Client: The target is holo-[acyl-carrier-protein] synthase from Staphylococcus epidermidis.

Target sequence: MIYGIGIDLIEIERIKNLQNQTKFIERILTIEERDKLNQYTHEQRRLEFLAGRFTVKEAFSKALGTGLGKSVSFQDINCYNDALGKPCIDYPGFYTHVSITHTENYAMSQVILEKNE

Starting antibody Fv: VH: EVQLQQSGPELVKPGASVKMSCKASGYTFPSSTTHWVKQKPGQGLEWIGFIIPGADYKKYNEKFKGKATLTSDKSSSTAYMELSSLTSKDSAVYYCARHDSPGRGLKYWGQGTTLTVSS VL: DVLMTQTPLSLPVSLGDQASISCRSSQSLLHRNGNNYLEWYLQKPGQSPKLLIYKATNRESGVPDRFSGSGSGTDFTLKISRVEAEDLGVYYCFQSLHGRYTFGGGTKLEIK

The two are predicted to dock like this:
Amino acid sequence: MIYGIGIDLIEIERIKNLQNQTKFIERILTIEERDKLNQYTHEQRRLEFLAGRFTVKEAFSKALGTGLGKSVSFQDINCYNDALGKPCIDYPGFYTHVSITHTENYAMSQVILEKNE
Amino acid sequence: EVQLQQSGPELVKPGASVKMSCKASGYTFPSSTTHWVKQKPGQGLEWIGFIIPGADYKKYNEKFKGKATLTSDKSSSTAYMELSSLTSKDSAVYYCARHDSPGRGLKYWGQGTTLTVSS
Amino acid sequence: DVLMTQTPLSLPVSLGDQASISCRSSQSLLHRNGNNYLEWYLQKPGQSPKLLIYKATNRESGVPDRFSGSGSGTDFTLKISRVEAEDLGVYYCFQSLHGRYTFGGGTKLEIK
């Protein structure tokens, strides 16, 4: 049974133009995700990864129905890739289904939470 | 440094209810999802359920439906478990536990709350 | 519910021995993403459980490298290469893939 669906879209330029991108990264990404980000050297790939991880967590929070805050935060959500490169999120009580896409200018993510019954 | 502080030991009579608490302390707040675990004296661990406080979403081991009720206070980072219609079979140590990250297991455990149901 | 069967129930050892603990699940713990959602915990006398291994093979931070987890699907093993006194206690496996999460029955590691 599907518990919820969430989607989020962002202009990559909004992330590029942040005054303190380092502080944003520390707030949005888990340690594991920061390690992955640091494997990229090309600026556009780093921005795409960062935007993808931002939108997937926003989409996740919409699917869960909580919003992001003190109860469920950006740090409470870790998005990683399986051996085939497919994005995954582990969360108690759910089988999650995650898709992340981008163009040159946009990143978009969709999350479906399926009840783990 | 994250610590889970559980409420103190309880001595209660059969038929009563008890409500115990689990509060996260420290400046770093790990995953808000709280699991509860029962351990009878000299016996193994038994998973009771969990609660996601933001979503007000709960899941119970079928064995504990109707026995345990999980609640939370979002503002104080405190989870609660109420046990009802107590019998001597409910005498146990009850632990709360939380993830560091949901995919990485239960890193943080409370010290346990000892419940004694005495006839 | 997923039945988690640990063997042996009790494992007497001498310090410095290798120890091996088995956990078998009634359903596969292997997810399509390639992860096995199997955890190992140690509970020392009078203490709360402590996470050792997550996703079958990953040591939690601060866990000595003499602990190793292996296995996939329904069969999992925890090995201790050289048992030390601090390793004595009860070991539990735990599945976190299927609905109602379940612990194994426990394996007591004790001195001969």

Consultant: All structures and binding outcomes here are computed rather than measured.

Client: Numbering each chain sequentially, with H: for heavy, L: for light and no prefix for the target, is H:Gly54His with H:Tyr57Phe an upgrade or a downgrade for binding?

Consultant: A large predicted downgrade, so the starting design remains the incumbent, our best so far. In CDR-H2, H:Gly54 grazes Thr66 and Ser71, while H:Tyr57 rests against Tyr3 and Phe94. The mutant has no reliable modelled placement. Histidine might crowd the loop, or the tyrosine hydroxyl might matter, but the effects cannot be separated.

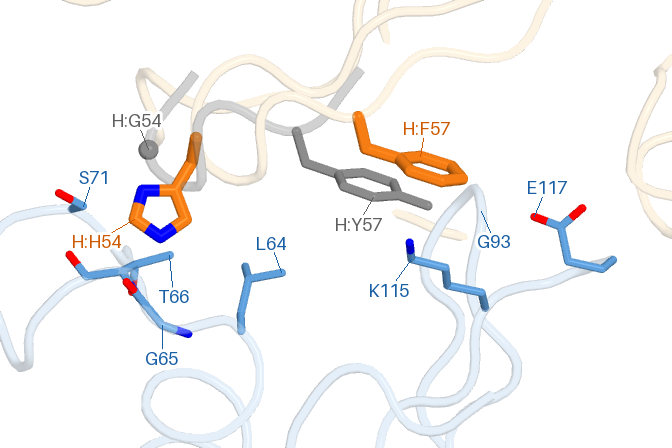
H:Gly54His and H:Tyr57Phe near Leu64, Thr66, Ser71 and Gly93, with old side chains gray, new ones orange and target residues blue. Here and below, any dashes link polar atoms that lie close in one sampled model; a bond that most other predictions lack is treated as absent in the text.

Client: I'm deciding whether to order H:Tyr57Leu. Does it bind better or worse than the incumbent?

Consultant: Far worse; predicted binding drops sharply. Leucine is hydrophobic but lacks the flat ring that lies against Tyr3 and Phe94, and no dependable bound structure emerges. I infer that this aromatic patch needs a matching shape as well as a greasy partner.

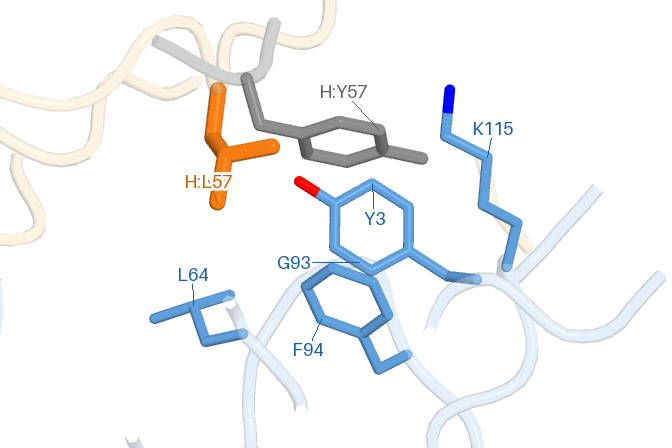
H:Tyr57Leu with target Tyr3, Leu64, Gly93, Phe94 and Lys115.

Client: Choose one label for H:Lys59Arg with L:Asn33Thr: beneficial, detrimental or neutral.

Consultant: Strongly detrimental, by prediction. H:Lys59 in CDR-H2 only brushes Asn116 and Glu117, whereas L:Asn33 in CDR-L1 hydrogen-bonds to Tyr80. The shorter, branched threonine may miss that bond, but the mutant's placement is too uncertain to tell, and arginine could share the blame.

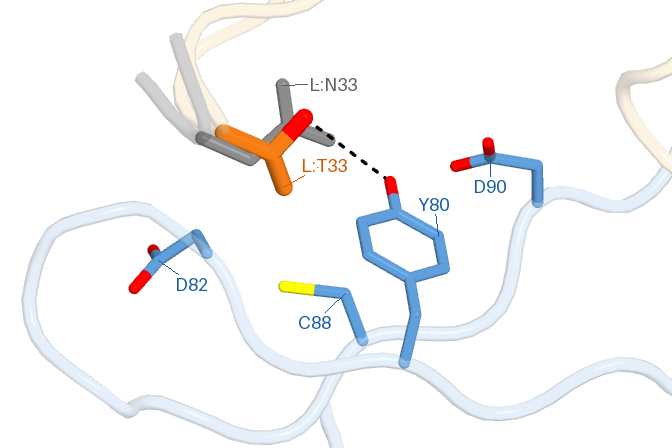
L:Asn33Thr with target Tyr80, Asp82, Cys88 and Asp90.

Client: Could L:His31Arg give the binder a tighter hold?

Consultant: Yes, a tighter predicted hold, and this mutant becomes the incumbent. The CDR-L1 histidine has no consistent partner. Arginine lies against Tyr95 and hydrogen-bonds to the Thr96 backbone, while L:His98 gains a hydrogen bond to Tyr95. Its length probably lets it reach this target strand, offering both a surface for the aromatic ring and donors for the backbone.

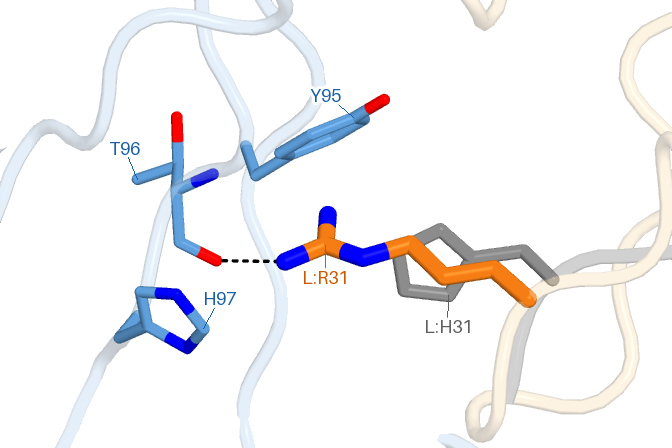
L:His31Arg with target Tyr95, Thr96 and His97.

Client: Is adding H:Thr28Asn and L:Asn35His an upgrade or a downgrade?

Consultant: A steep downgrade in the predictions. H:Thr28 in CDR-H1 makes no lasting target contact, while L:Asn35 in CDR-L1 hydrogen-bonds to Tyr80. A bulkier histidine could disturb that bond, but without a trustworthy complex or either mutation alone, that remains a suspicion.

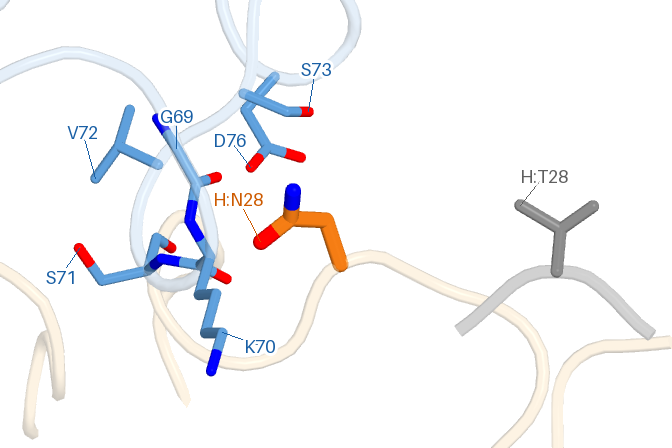
H:Thr28Asn, overlaid on the incumbent's pose, with target Lys70, Ser71, Ser73 and Asp76.

Client: Suppose I order H:Thr33Ile with H:Ser101Val. Should I expect better or worse binding?

Consultant: Better; computed binding improves, and both join L:His31Arg in the incumbent. In CDR-H1, H:Thr33 touches Pro92, while isoleucine also reaches Asp76 and Tyr91. In CDR-H3, valine turns serine's glancing contact with Asn78 into real packing. Elsewhere, H:Ser32 gains a hydrogen bond to Asp76 and L:Tyr101 settles against Pro92, though H:Pro102 leaves Tyr91. The larger nonpolar side chains plausibly fill spare room, but neither can take the credit alone.

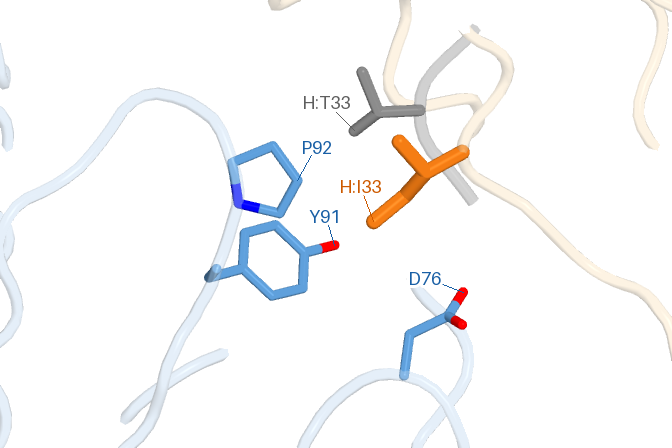
H:Thr33Ile with target Asp76, Tyr91 and Pro92.

Client: Is H:Ile52Tyr with H:His99Ile beneficial, detrimental or neutral?

Consultant: Highly detrimental, as modelled. H:Ile52 in CDR-H2 sits against Tyr91. Tyrosine keeps that contact, adds packing with Ser71 and Val72, and hydrogen-bonds to Asp76 and the backbones of Ser71 and Ser73. However, H:Ile99 in CDR-H3 loses histidine's contact with Pro92, H:Ser32 loses its backbone bond to Asp76, H:Ile33 leaves Asp76, and H:Ala55 leaves Leu64. The big ring may displace its neighbours, or the histidine may be important. Either way, new hydrogen bonds do not guarantee a better interface.

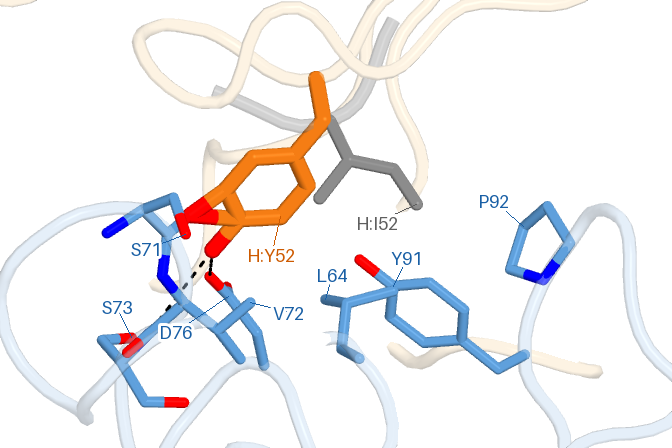
H:Ile52Tyr with target Ser71, Val72, Ser73, Asp76 and Tyr91.

Client: Could H:Val101Pro tighten the hold?

Consultant: No, the expected hold stays similar, and the incumbent keeps valine. Proline meets Asn78 as valine does, suggesting that either compact nonpolar residue suits this spot. L:Arg31 loses its bond to the Thr96 backbone, with no clear net cost.

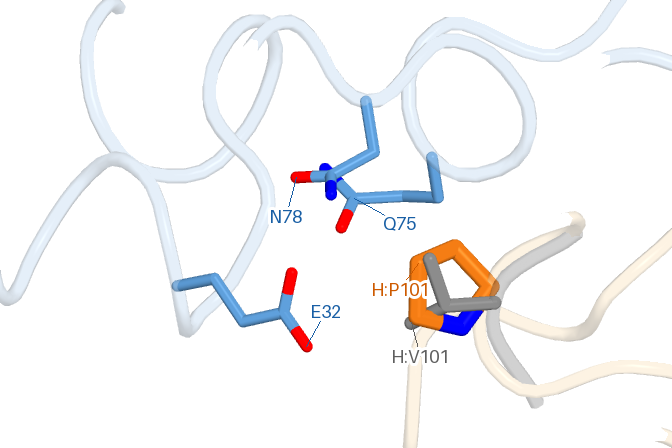
H:Val101Pro with target Glu32, Gln75 and Asn78.

Client: Upgrade or downgrade for H:Asp100Glu with H:Arg104Glu?

Consultant: A predicted downgrade. Both lie in CDR-H3. H:Asp100 has no stable target contact, and glutamate there merely skims Ile31. H:Arg104 forms a salt bridge with Glu32, so its replacement puts negative charges side by side. H:Ile33 also slips off Asp76. Charge repulsion is the likeliest cause, although the pair does not isolate it.

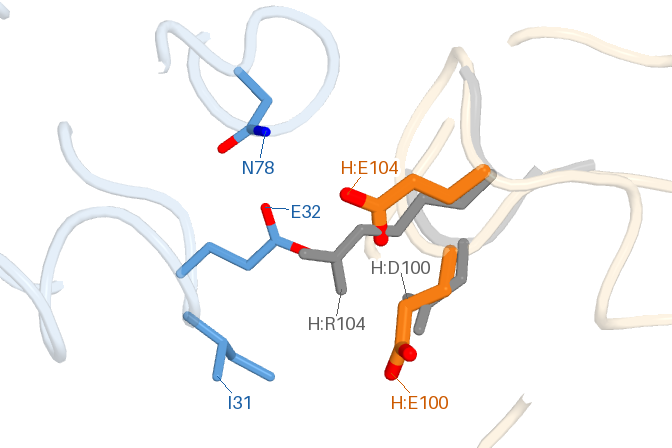
H:Asp100Glu and H:Arg104Glu with target Ile31, Glu32 and Asn78.

Client: I'm considering ordering L:Tyr37His. Does it bind better or worse than the incumbent?

Consultant: Worse; modelled binding drops. This CDR-L1 tyrosine hydrogen-bonds to Tyr80 and Asp90 and also leans on Asp90. Histidine retains only a faint touch on Asp90, probably because it is too short to stand in for the hydroxyl. L:Asn33 picks up contact with Asp82, while H:Ile33 loses Asp76.

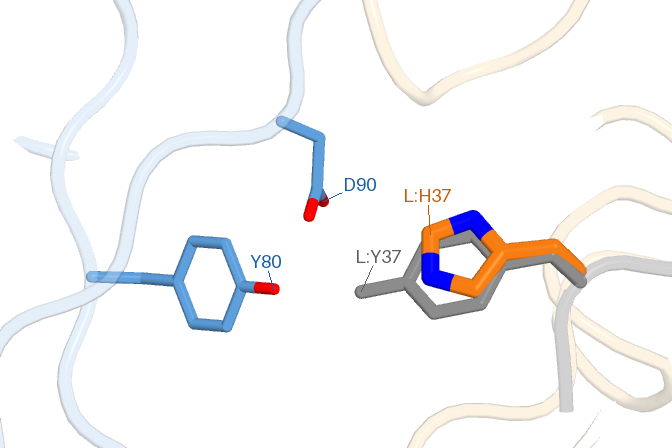
L:Tyr37His with target Tyr80 and Asp90.

Client: Which label fits L:Arg32Tyr with L:Tyr37Arg: beneficial, detrimental or neutral?

Consultant: Detrimental, by a wide predicted margin. L:Arg32 in CDR-L1 has no regular partner, and tyrosine there bonds to the Thr96 backbone and rests on His97. L:Arg37 trades tyrosine's hydrogen bonds and packing for a salt bridge to Asp90. L:Arg31 also pairs with Asp90 and leaves Tyr95, L:His98 loses its bond to Tyr95, and L:Tyr101 comes off Pro92. My reading is that the added charge pairing cannot repay the disrupted fit, though either mutation may contribute.

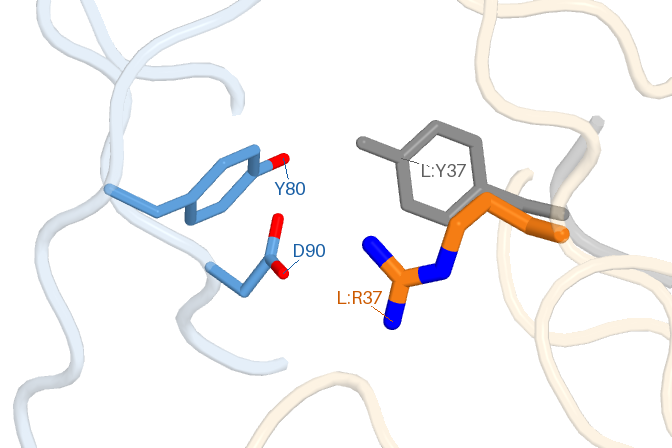
L:Tyr37Arg with target Tyr80 and Asp90.

Client: Might H:Tyr57Asn give a tighter hold?

Consultant: No, a looser one is predicted. The small polar amide gives up the packing against Tyr3 and Phe94 and only grazes Tyr91, Pro92 and Phe94. New contacts link H:Phe29 to Arg27, H:Lys59 to the Asn116 backbone and H:Val101 to Glu32, but H:Ile33 loses Tyr91, H:His99 loses Pro92 and L:His98 loses Tyr95. Together with the leucine mutant, this suggests that tyrosine's size and shape help seat the binder.

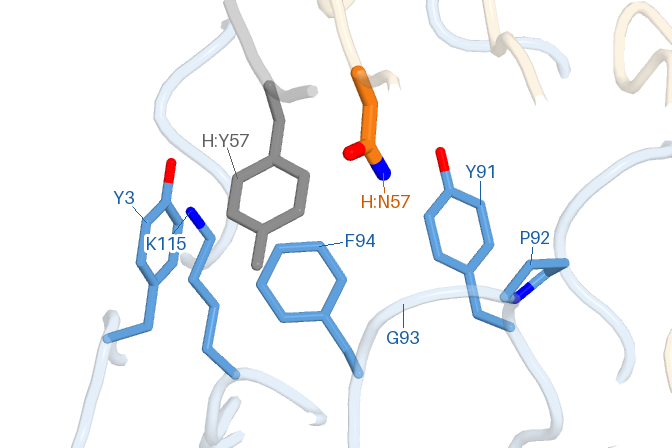
H:Tyr57Asn with target Tyr3, Tyr91, Pro92 and Phe94.

Client: Is H:Gly54Ala an upgrade or a downgrade?

Consultant: Neither; a sideways move in the predictions, so glycine stays. Glycine lightly touches Thr66, Lys70, Ser71 and Val72. Alanine's methyl group nestles against Val72, but H:Ser32 and H:Ile33 lose their contacts with Asp76. The gain and losses may simply cancel.

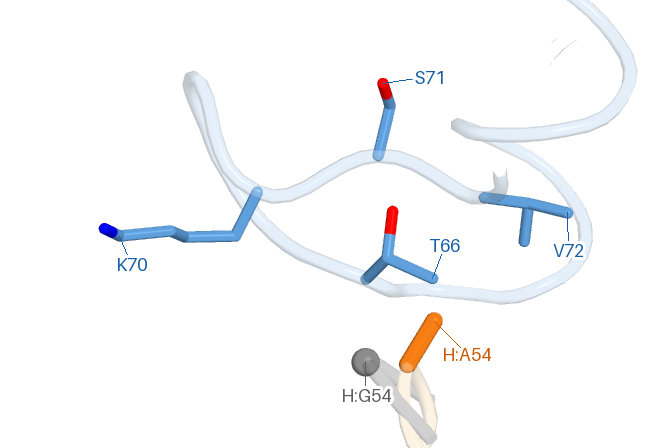
H:Gly54Ala with target Thr66, Lys70, Ser71 and Val72.

Client: If I order H:Pro30Thr, is binding likely to be better or worse?

Consultant: Worse; computed binding falls. The CDR-H1 proline brushes Ser73, threonine brushes Ser73 and Asp76, and H:Arg104 gains packing with Glu32. These contacts do not explain the drop. Proline's rigidity may help shape the loop.

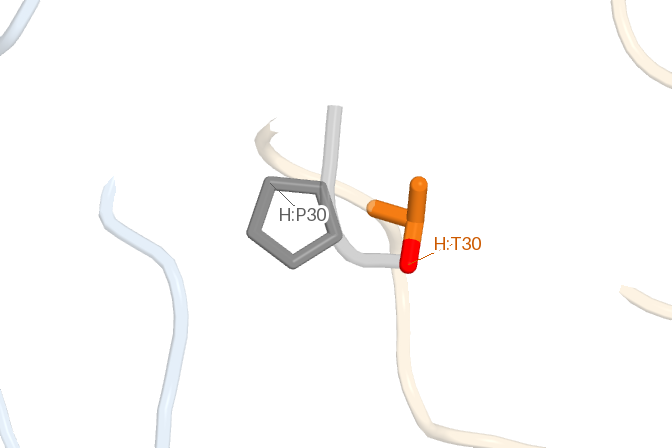
H:Pro30Thr, with no target residue near enough to be drawn.

Client: Which design is best overall?

Consultant: The one carrying L:His31Arg, H:Thr33Ile and H:Ser101Val. It is predicted to bind far better than the start, with a confidently modelled interface.

Final sequence: VH: EVQLQQSGPELVKPGASVKMSCKASGYTFPSSITHWVKQKPGQGLEWIGFIIPGADYKKYNEKFKGKATLTSDKSSSTAYMELSSLTSKDSAVYYCARHDVPGRGLKYWGQGTTLTVSS VL: DVLMTQTPLSLPVSLGDQASISCRSSQSLLRRNGNNYLEWYLQKPGQSPKLLIYKATNRESGVPDRFSGSGSGTDFTLKISRVEAEDLGVYYCFQSLHGRYTFGGGTKLEIK

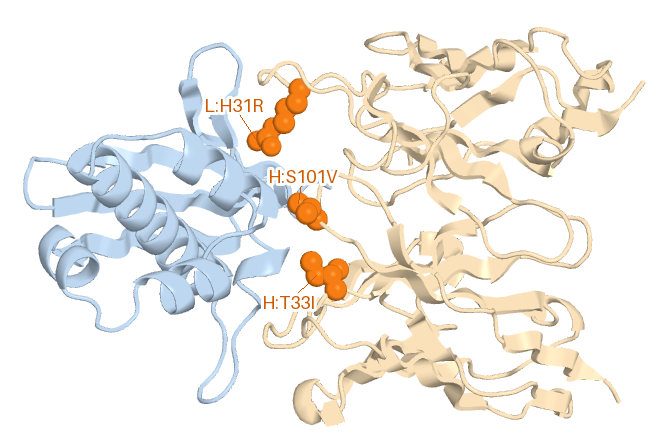
The whole final complex, with the target pale blue, the binder pale orange and the side chains changed from the start as orange spheres.

Client: So what does this target want from a binder?

Consultant: The predictions favor close packing around Tyr91 and Pro92, supplied by nonpolar H:Ile33 and H:Ile52 and the rings of H:Phe50, H:His99 and L:Tyr101. They also favor H:Tyr57 against Tyr3 and Phe94, a compact valine or proline at H:101 beside Asn78, and positive H:Arg104 opposite Glu32.

On the light chain, they favor hydrogen bonds to Tyr80 from L:Asn33, L:Asn35 and L:Tyr37, with that tyrosine and L:Lys55 engaging Asp90, and a long arginine at L:31 reaching Tyr95 and Thr96.

They argue against replacing H:Tyr57, L:Tyr37 or H:Pro30. Less certainly, since those mutations come in pairs, they discourage an acid facing Glu32, extra bulk at H:52, losing H:His99 and disturbing the asparagines at Tyr80. The predicted gains come from extending lightly engaged side chains while leaving the established contacts largely intact.